Engineer: A methionine on one of the target's strands lies against both the first and third helices of the starting minibinder. The target is a CheW-like domain-containing protein from Gammaproteobacteria.

Target sequence: MNPFALLVDIDRRSRAKALGIPQQVEVRRTWSGIGFRLGDVHLLSAMGEVREILEYPSLTRVPGAQEWVRGIANVRGNLLTIVDMNGFFFGKPTTIRNRTRVLELRHGGLAAGLVVDEVFGMRHFFDEDKTNDKPLTEEALMALMNGGYRQGDRIWGELNMYKLAEDPRFLHVAAQH

Starting binder: SFLTEMAFSEVEKLRKRFGAETVDRFRDEFLERKGYDSLEDVPTEELLMFVKEAFSKGVEEQQ

Predicted structure:
Amino acid sequence: MNPFALLVDIDRRSRAKALGIPQQVEVRRTWSGIGFRLGDVHLLSAMGEVREILEYPSLTRVPGAQEWVRGIANVRGNLLTIVDMNGFFFGKPTTIRNRTRVLELRHGGLAAGLVVDEVFGMRHFFDEDKTNDKPLTEEALMALMNGGYRQGDRIWGELNMYKLAEDPRFLHVAAQH
Amino acid sequence: SFLTEMAFSEVEKLRKRFGAETVDRFRDEFLERKGYDSLEDVPTEELLMFVKEAFSKGVEEQQ
């Protein structure tokens, strides 16, 4: 690019800002999601895929329930099957701490609460940070990711909550009463 | 709800990052466009959308 093309571009953007015309300001496309941790894996859920974020609730245990079902919680009059996601993916139960959270997932007829180690809040990325690369972890968890987003030297895996909700192995654990 | 509280916390983070006057202008523009009197009246899903839009606009104005 010649230097005059650069100067014209700078002038165009300055004039658009002065006139308050947003269309002339180049807006980088962004993506935002809920950041959370499962074991040592940093994950993202697209906005709208998680219905609510809860503290670890009081549970009613279900006799004979599927492995990794912690129990049933009553959330504002609706029953939620609480599934331990560390148990489900890594074979080891989540250690419940003050920062432990439950992600409410509602999809089709499924109502499940996903126990996760920590929720970081909203995370923002530019679309150019999207990658097909995934954080290295259990193959079953990686299979449920839509790639990830780069931030620094970390890749945040984008967990597809709808794909999880439709996964036969998860449904076998989560769909029972 | 935690999502509502999270959204307001995210708005405060944006105000700290991009400046209170900048984010308050984005808020006022959003409220007028959507027809609400305050963010407290905005349903949570739309409030989270505001946070996303404000982040994008804030980054662009810092260029």

Analyst: That is the target's Met122. All structures and binding changes here come from a computer model's assessment of predicted interfaces, not from measurement.

Engineer: The first mutant puts alanine in place of both Val59, which touches target Phe126, and Glu60, which meets Glu26 and Val27 and hydrogen-bonds to the Arg28 backbone. What happens?

Analyst: Predicted affinity is higher, making this the current lead. Ala59 still reaches Phe126, Ala60 keeps only Val27, and binder Phe55 now touches Phe126 too. Removing an acid beside target Glu26 may ease repulsion.

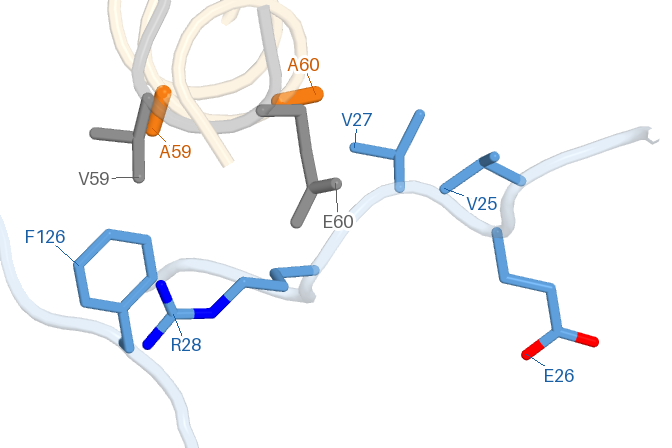
Alanines at binder positions 59 and 60 near target Val27 and Phe126, with old side chains gray, new ones orange and target residues blue. These views use one predicted model apiece and draw its polar contacts as dashes; the text follows the consensus of the predictions, so the two can differ.

Engineer: What about aspartate in place of Glu10, glutamate in place of Met49 and alanine in place of Ser56? Glu10 hydrogen-bonds to the target's Met122 backbone, Ser56 touches Thr30, and Met49 has no consistent partner.

Analyst: The model gives higher affinity, so all three carry forward. Asp10 stays against Met122 and hydrogen-bonds to target His124, Ala56 only grazes the target, and Glu49 remains unengaged. The shorter acid may suit His124, though its effect isn't isolated.

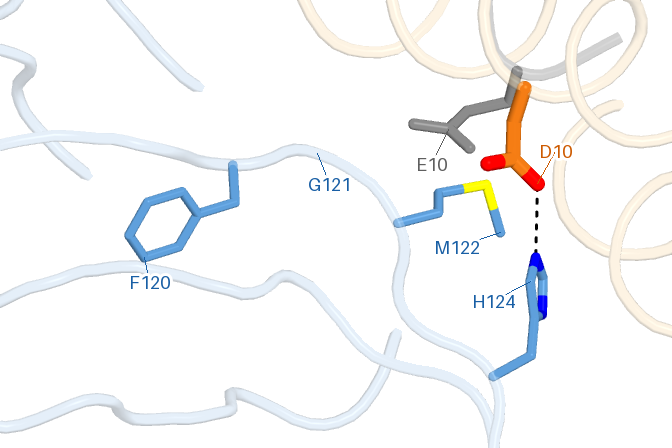
Aspartate in place of Glu10, with target Met122 and His124.

Engineer: Suppose arginine replaces Lys52, tyrosine replaces Phe55 and glutamine replaces Lys57. Lys52 meets target Ser32, Phe55 lies against Thr30, His124 and Phe126, and Lys57 brushes Val27.

Analyst: Predicted affinity is lower. Arg52 keeps Ser32 and Gln57 finds target Ile21, but Tyr55 loses Phe126. Its hydroxyl may disturb the fit between the rings.

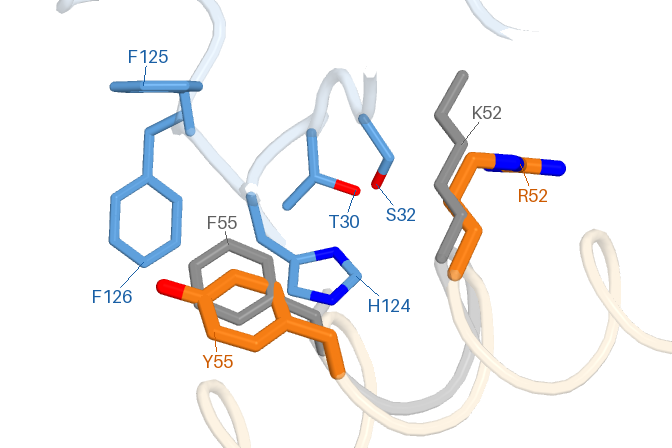
Tyrosine in place of Phe55 and arginine in place of Lys52, with target Ser32, His124 and Phe126.

Engineer: And isoleucine in place of Phe2, threonine in place of Val51 and asparagine in place of Phe55? Phe2 touches target Ile53 and Arg101, Val51 touches Met122, and Phe55 spans Thr30, His124 and Phe126.

Analyst: Predicted affinity is essentially unchanged, and the current lead stays. Ile2 meets target Ile53 and Leu54, Thr51 skims Met122 and His124, and Asn55 retains only His124. The contacts don't explain why losing the ring is tolerated, though the other edits might compensate.

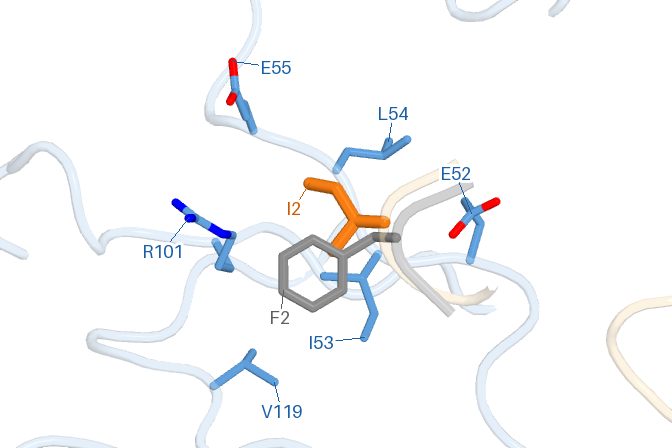
Isoleucine in place of Phe2, with target Ile53, Leu54 and Arg101.

Engineer: Take valine in place of Phe55 and glycine in place of Ala59. Both original residues touch target Phe126.

Analyst: Computed affinity is far lower, and the model cannot place the binder reliably. Valine and glycine both favor helices less, so the third helix may loosen as well as lose contact area.

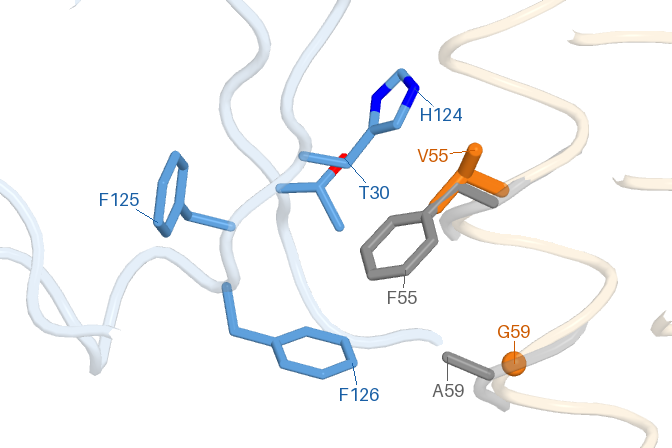
Valine in place of Phe55 and glycine in place of Ala59, with target His124 and Phe126.

Engineer: How about phenylalanine in place of both Met6 and Ala60, with methionine in place of Gln63? Met6 touches target Ile34, Gly121 and Met122, Ala60 touches Val27, and Gln63 grazes Arg28.

Analyst: That gives lower predicted affinity. Phe6 keeps Gly121 but trades Ile34 and Met122 for target Ile53 and Val119. Phe60 meets Glu26, which Met63 brushes. A rigid ring may follow this surface less well than flexible methionine.

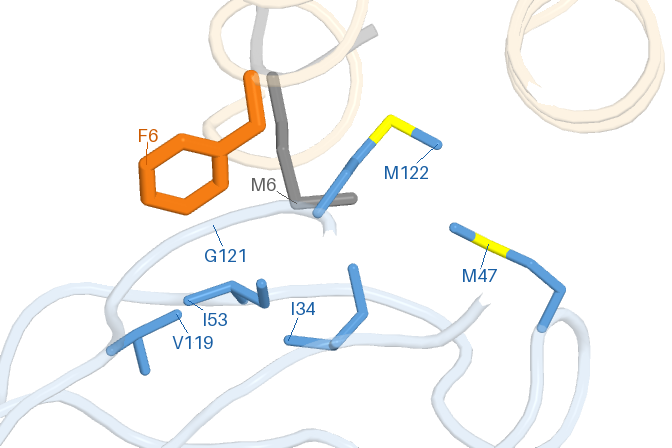
Phenylalanine in place of Met6, with target Ile34, Ile53, Val119 and Met122.

Engineer: Next is tyrosine in place of Asp10 and tryptophan in place of Phe55. The old residues both contact target His124, Asp10 through a hydrogen bond.

Analyst: Affinity is predicted to be much lower, with no dependable binding arrangement. Two enlarged side chains may crowd the same histidine.

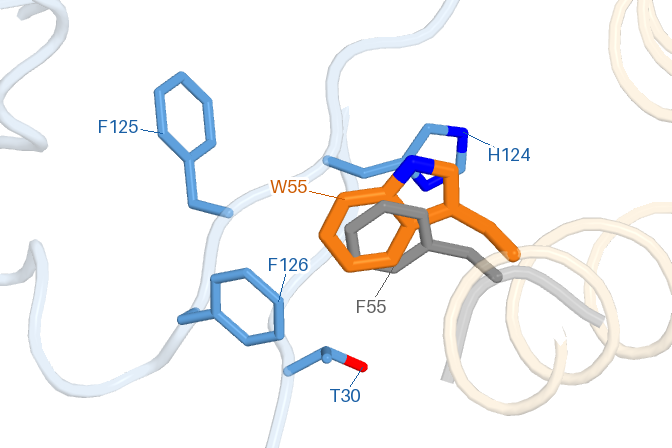
Tryptophan in place of Phe55, with target Thr30, His124 and Phe126.

Engineer: What does serine in place of Val51 do? The valine rests against target Met122.

Analyst: Predicted affinity is higher, and this becomes the current lead. Ser51 still touches Met122, while binder Asp10 sits more closely against His124. A smaller side chain probably lets the helices settle onto that strand.

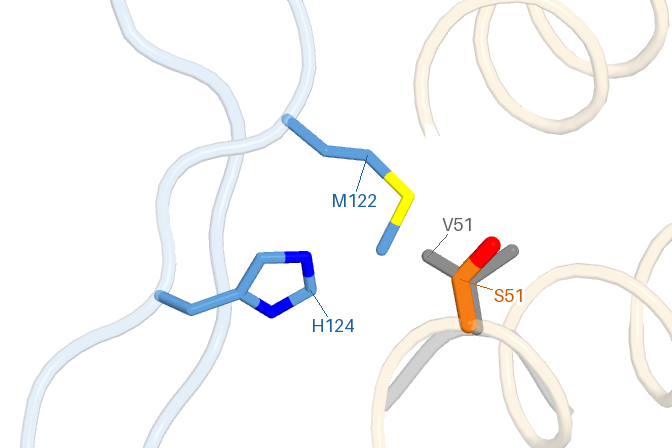
Serine in place of Val51, with target Met122 and His124.

Engineer: Consider aspartate in place of Leu3 and phenylalanine in place of Ala59. Leu3 lies against target Glu52 and Ile53, its backbone hydrogen-bonding to Glu52, while Ala59 meets Phe126.

Analyst: The prediction is lower affinity. The binder shifts, leaving Asp3 against target Met47, though Phe59 keeps Phe126. Binder Ser1 loses its bond to Glu52, and Ser51 leaves Met122. Repulsion between Asp3 and Glu52 could drive the move.

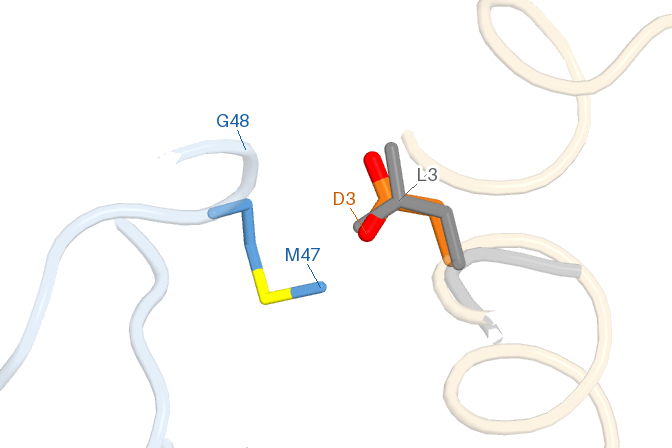
Aspartate in place of Leu3 near target Met47 and Gly48, with the old binder overlaid on the new pose.

Engineer: And valine in place of Leu3, by target Glu52 and Ile53, with tyrosine in place of Ser51, by Met122?

Analyst: Modelled affinity is far lower. The binder docks differently, with Val3 grazing target Leu171 and Val173, and Tyr51 touching Leu79 and hydrogen-bonding to Gly77 and Asn78. Tyrosine may simply not fit beside Met122.

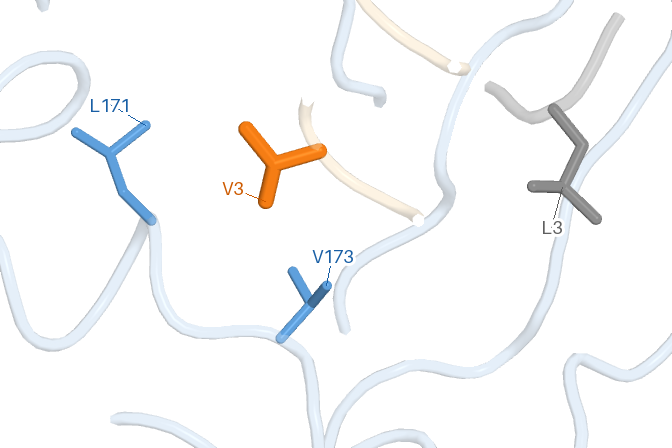
Valine in place of Leu3 near target Leu171 and Val173, with the old binder overlaid on the new pose.

Engineer: Now tryptophan replaces both Leu3 and Met6, and serine replaces Lys52. Leu3 meets target Glu52 and Ile53, Met6 meets Ile34, Met47, Gly121 and Met122, and Lys52 meets Ser32.

Analyst: Here predicted affinity is much lower. Trp3 spreads over target Ile34, Met47, Val50 and Arg51, Trp6 leaves Met122 for Ile53 and Val119, and Ser52 hydrogen-bonds to Ser32. The added bulk apparently cannot make up for the original fit.

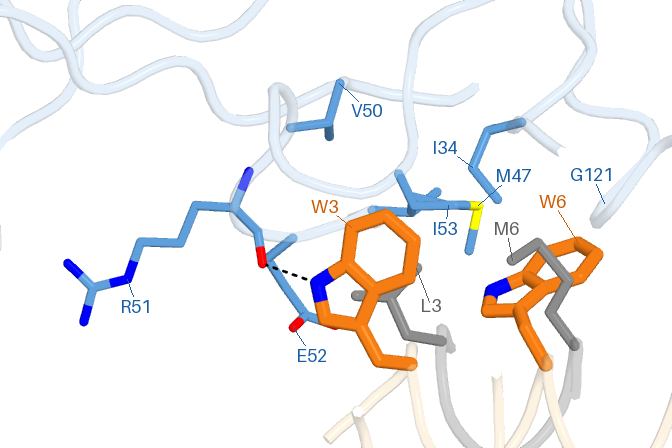
Tryptophans in place of Leu3 and Met6, with target Ile34, Met47, Ile53 and Gly121.

Engineer: What if valine in place of Leu3 comes with leucine in place of Ala56? Leu3 contacts target Glu52 and Ile53, and Ala56 skims Val27, Arg28 and Thr30.

Analyst: Far lower affinity is predicted. Val3 touches Glu52 but loses the hydrogen bond and Ile53. Leu56 reaches target Ile21 and Val27, while binder Ala60 loses Val27. Valine may be too short, and leucine may prop the helix away.

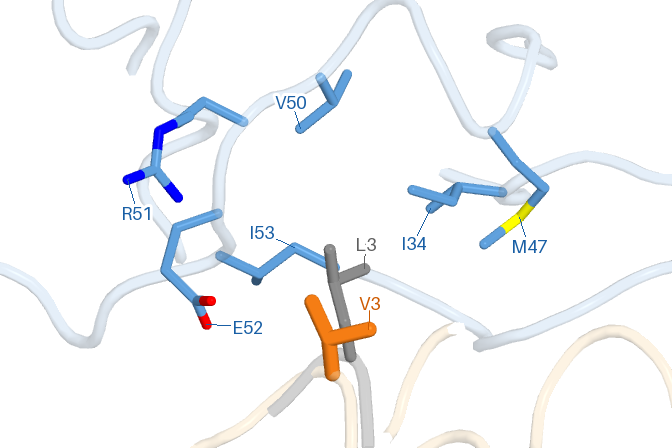
Valine in place of Leu3, with target Glu52 and Ile53.

Engineer: Take leucine in place of Ala7, proline in place of Asp10 and methionine in place of Ala56. Ala7 grazes target Met122, Asp10 contacts Met122 and His124, and Ala56 lightly meets Val27, Arg28 and Thr30.

Analyst: Predicted affinity is far lower. The binder adopts another pose, with Leu7 against target Val62, Thr81 and Val173, Pro10 against Ala111, and Met56 without a stable partner. Proline removes the acid that bonds to His124 and probably distorts the first helix.

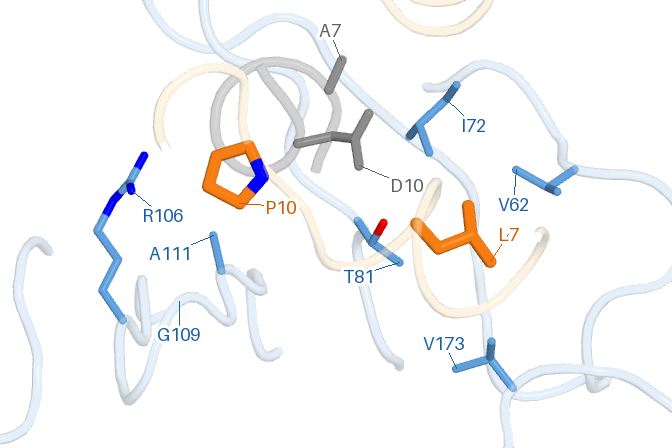
Leucine in place of Ala7 and proline in place of Asp10 near target Val62, Thr81 and Ala111, with the old binder overlaid on the new pose.

Engineer: How does isoleucine in place of Ala56 fare with leucine in place of Gln63? The alanine brushes target Val27, Arg28 and Thr30, and the glutamine brushes Glu26.

Analyst: Affinity comes out lower in the model. Ile56 touches Thr30, Leu63 makes no lasting contact, and binder Ala60 again loses Val27. That repeated loss suggests bulk at 56 lifts the helix end.

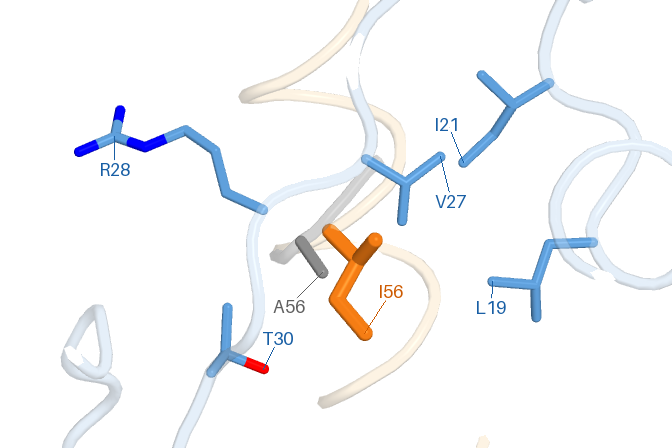
Isoleucine in place of Ala56, with target Val27, Arg28 and Thr30.

Engineer: What about just glycine in place of Phe55, the ring against target Thr30, His124 and Phe126?

Analyst: Predicted affinity is much lower, and no trustworthy pose emerges. This edit stands alone, so position 55 matters. Since asparagine is tolerated in one combination, the likely trouble is losing the side chain entirely, along with helix stability.

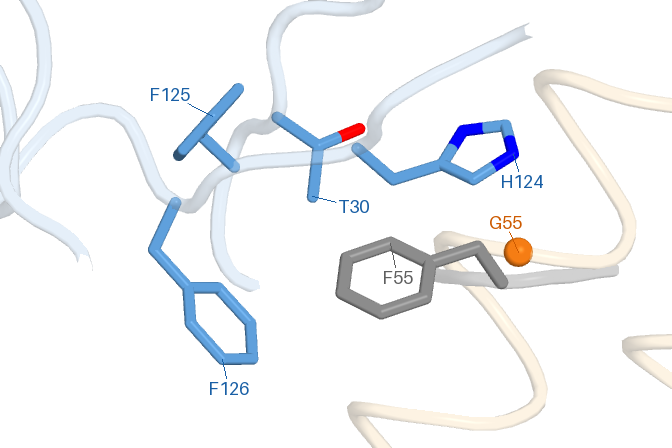
Glycine in place of Phe55, with target Thr30, His124 and Phe126.

Engineer: Suppose histidine replaces Phe2, proline replaces Ser51 and glycine replaces Ala59. The originals touch target Ile53 and Arg101, Met122, and Phe126, respectively.

Analyst: Computed affinity is lower. His2 keeps only Ile53, Pro51 stays on Met122, and Gly59 just skims Arg28 and Phe126. Binder Leu48 also loses Met122, perhaps because proline and glycine unsettle the third helix.

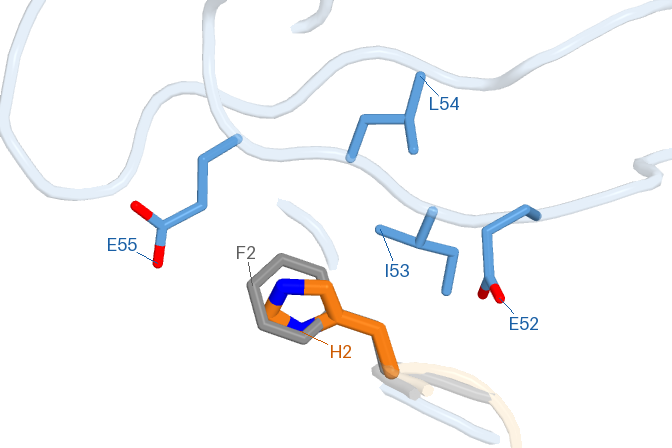
Histidine in place of Phe2 near target Glu52 and Ile53, with the old binder overlaid on the new pose.

Engineer: And tryptophan in place of Phe2, leucine in place of Ala56 and isoleucine in place of Ala59? Phe2 meets target Ile53 and Arg101, Ala56 grazes Val27, Arg28 and Thr30, and Ala59 meets Phe126.

Analyst: The model predicts far lower affinity. Trp2 adds target Leu54 and Glu55, Leu56 touches Leu19 and Thr30, and Ile59 keeps Phe126. However, binder Lys52 loses Ser32 and Ala60 loses Val27, so the larger residues may displace the third helix.

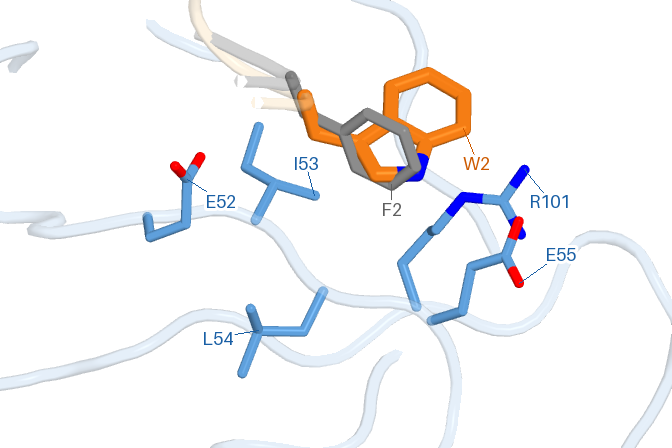
Tryptophan in place of Phe2, with target Ile53, Leu54, Glu55 and Arg101.

Engineer: Which design is best overall?

Analyst: The current lead, carrying Asp10, Glu49, Ser51, Ala56, Ala59 and Ala60. Its interface is confidently modelled, and its predicted affinity is far higher than the starting binder's.

Final binder: SFLTEMAFSDVEKLRKRFGAETVDRFRDEFLERKGYDSLEDVPTEELLEFSKEAFAKGAAEQQ

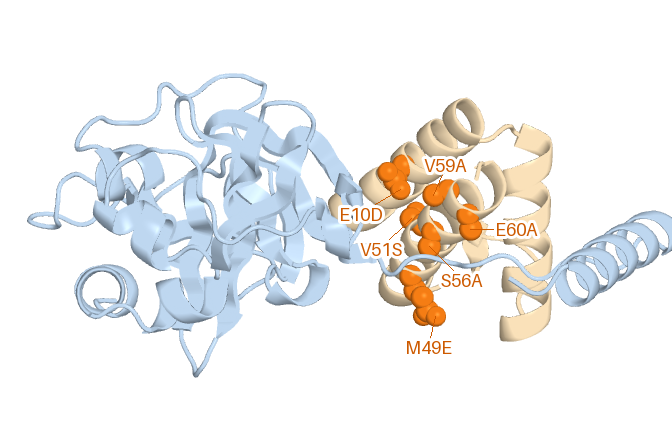
The final complex, with the target pale blue, the binder pale orange and side chains that differ from the start as orange spheres.

Engineer: So what does this target want from a binder?

Analyst: The predictions favor two closely fitting helices. On the first, they favor hydrophobic Phe2 and Leu3 against target Ile53, Ser1 and the Leu3 backbone bonding to Glu52, flexible Met6 against Ile34 and Met122, and a short acid at 10 for His124. On the third, they favor Leu48 and small Ser51 against Met122, Lys52 by Ser32, Phe55 across Thr30, His124 and Phe126, and alanines at 56, 59 and 60.

They disfavor glycine or proline within these helices, an acid at binder position 3, large rings at 3, 6, 10 or 51, and bulk at 56. Only serine at 51 and glycine at 55 appear as lone edits, so the other preferences are inferred from combinations.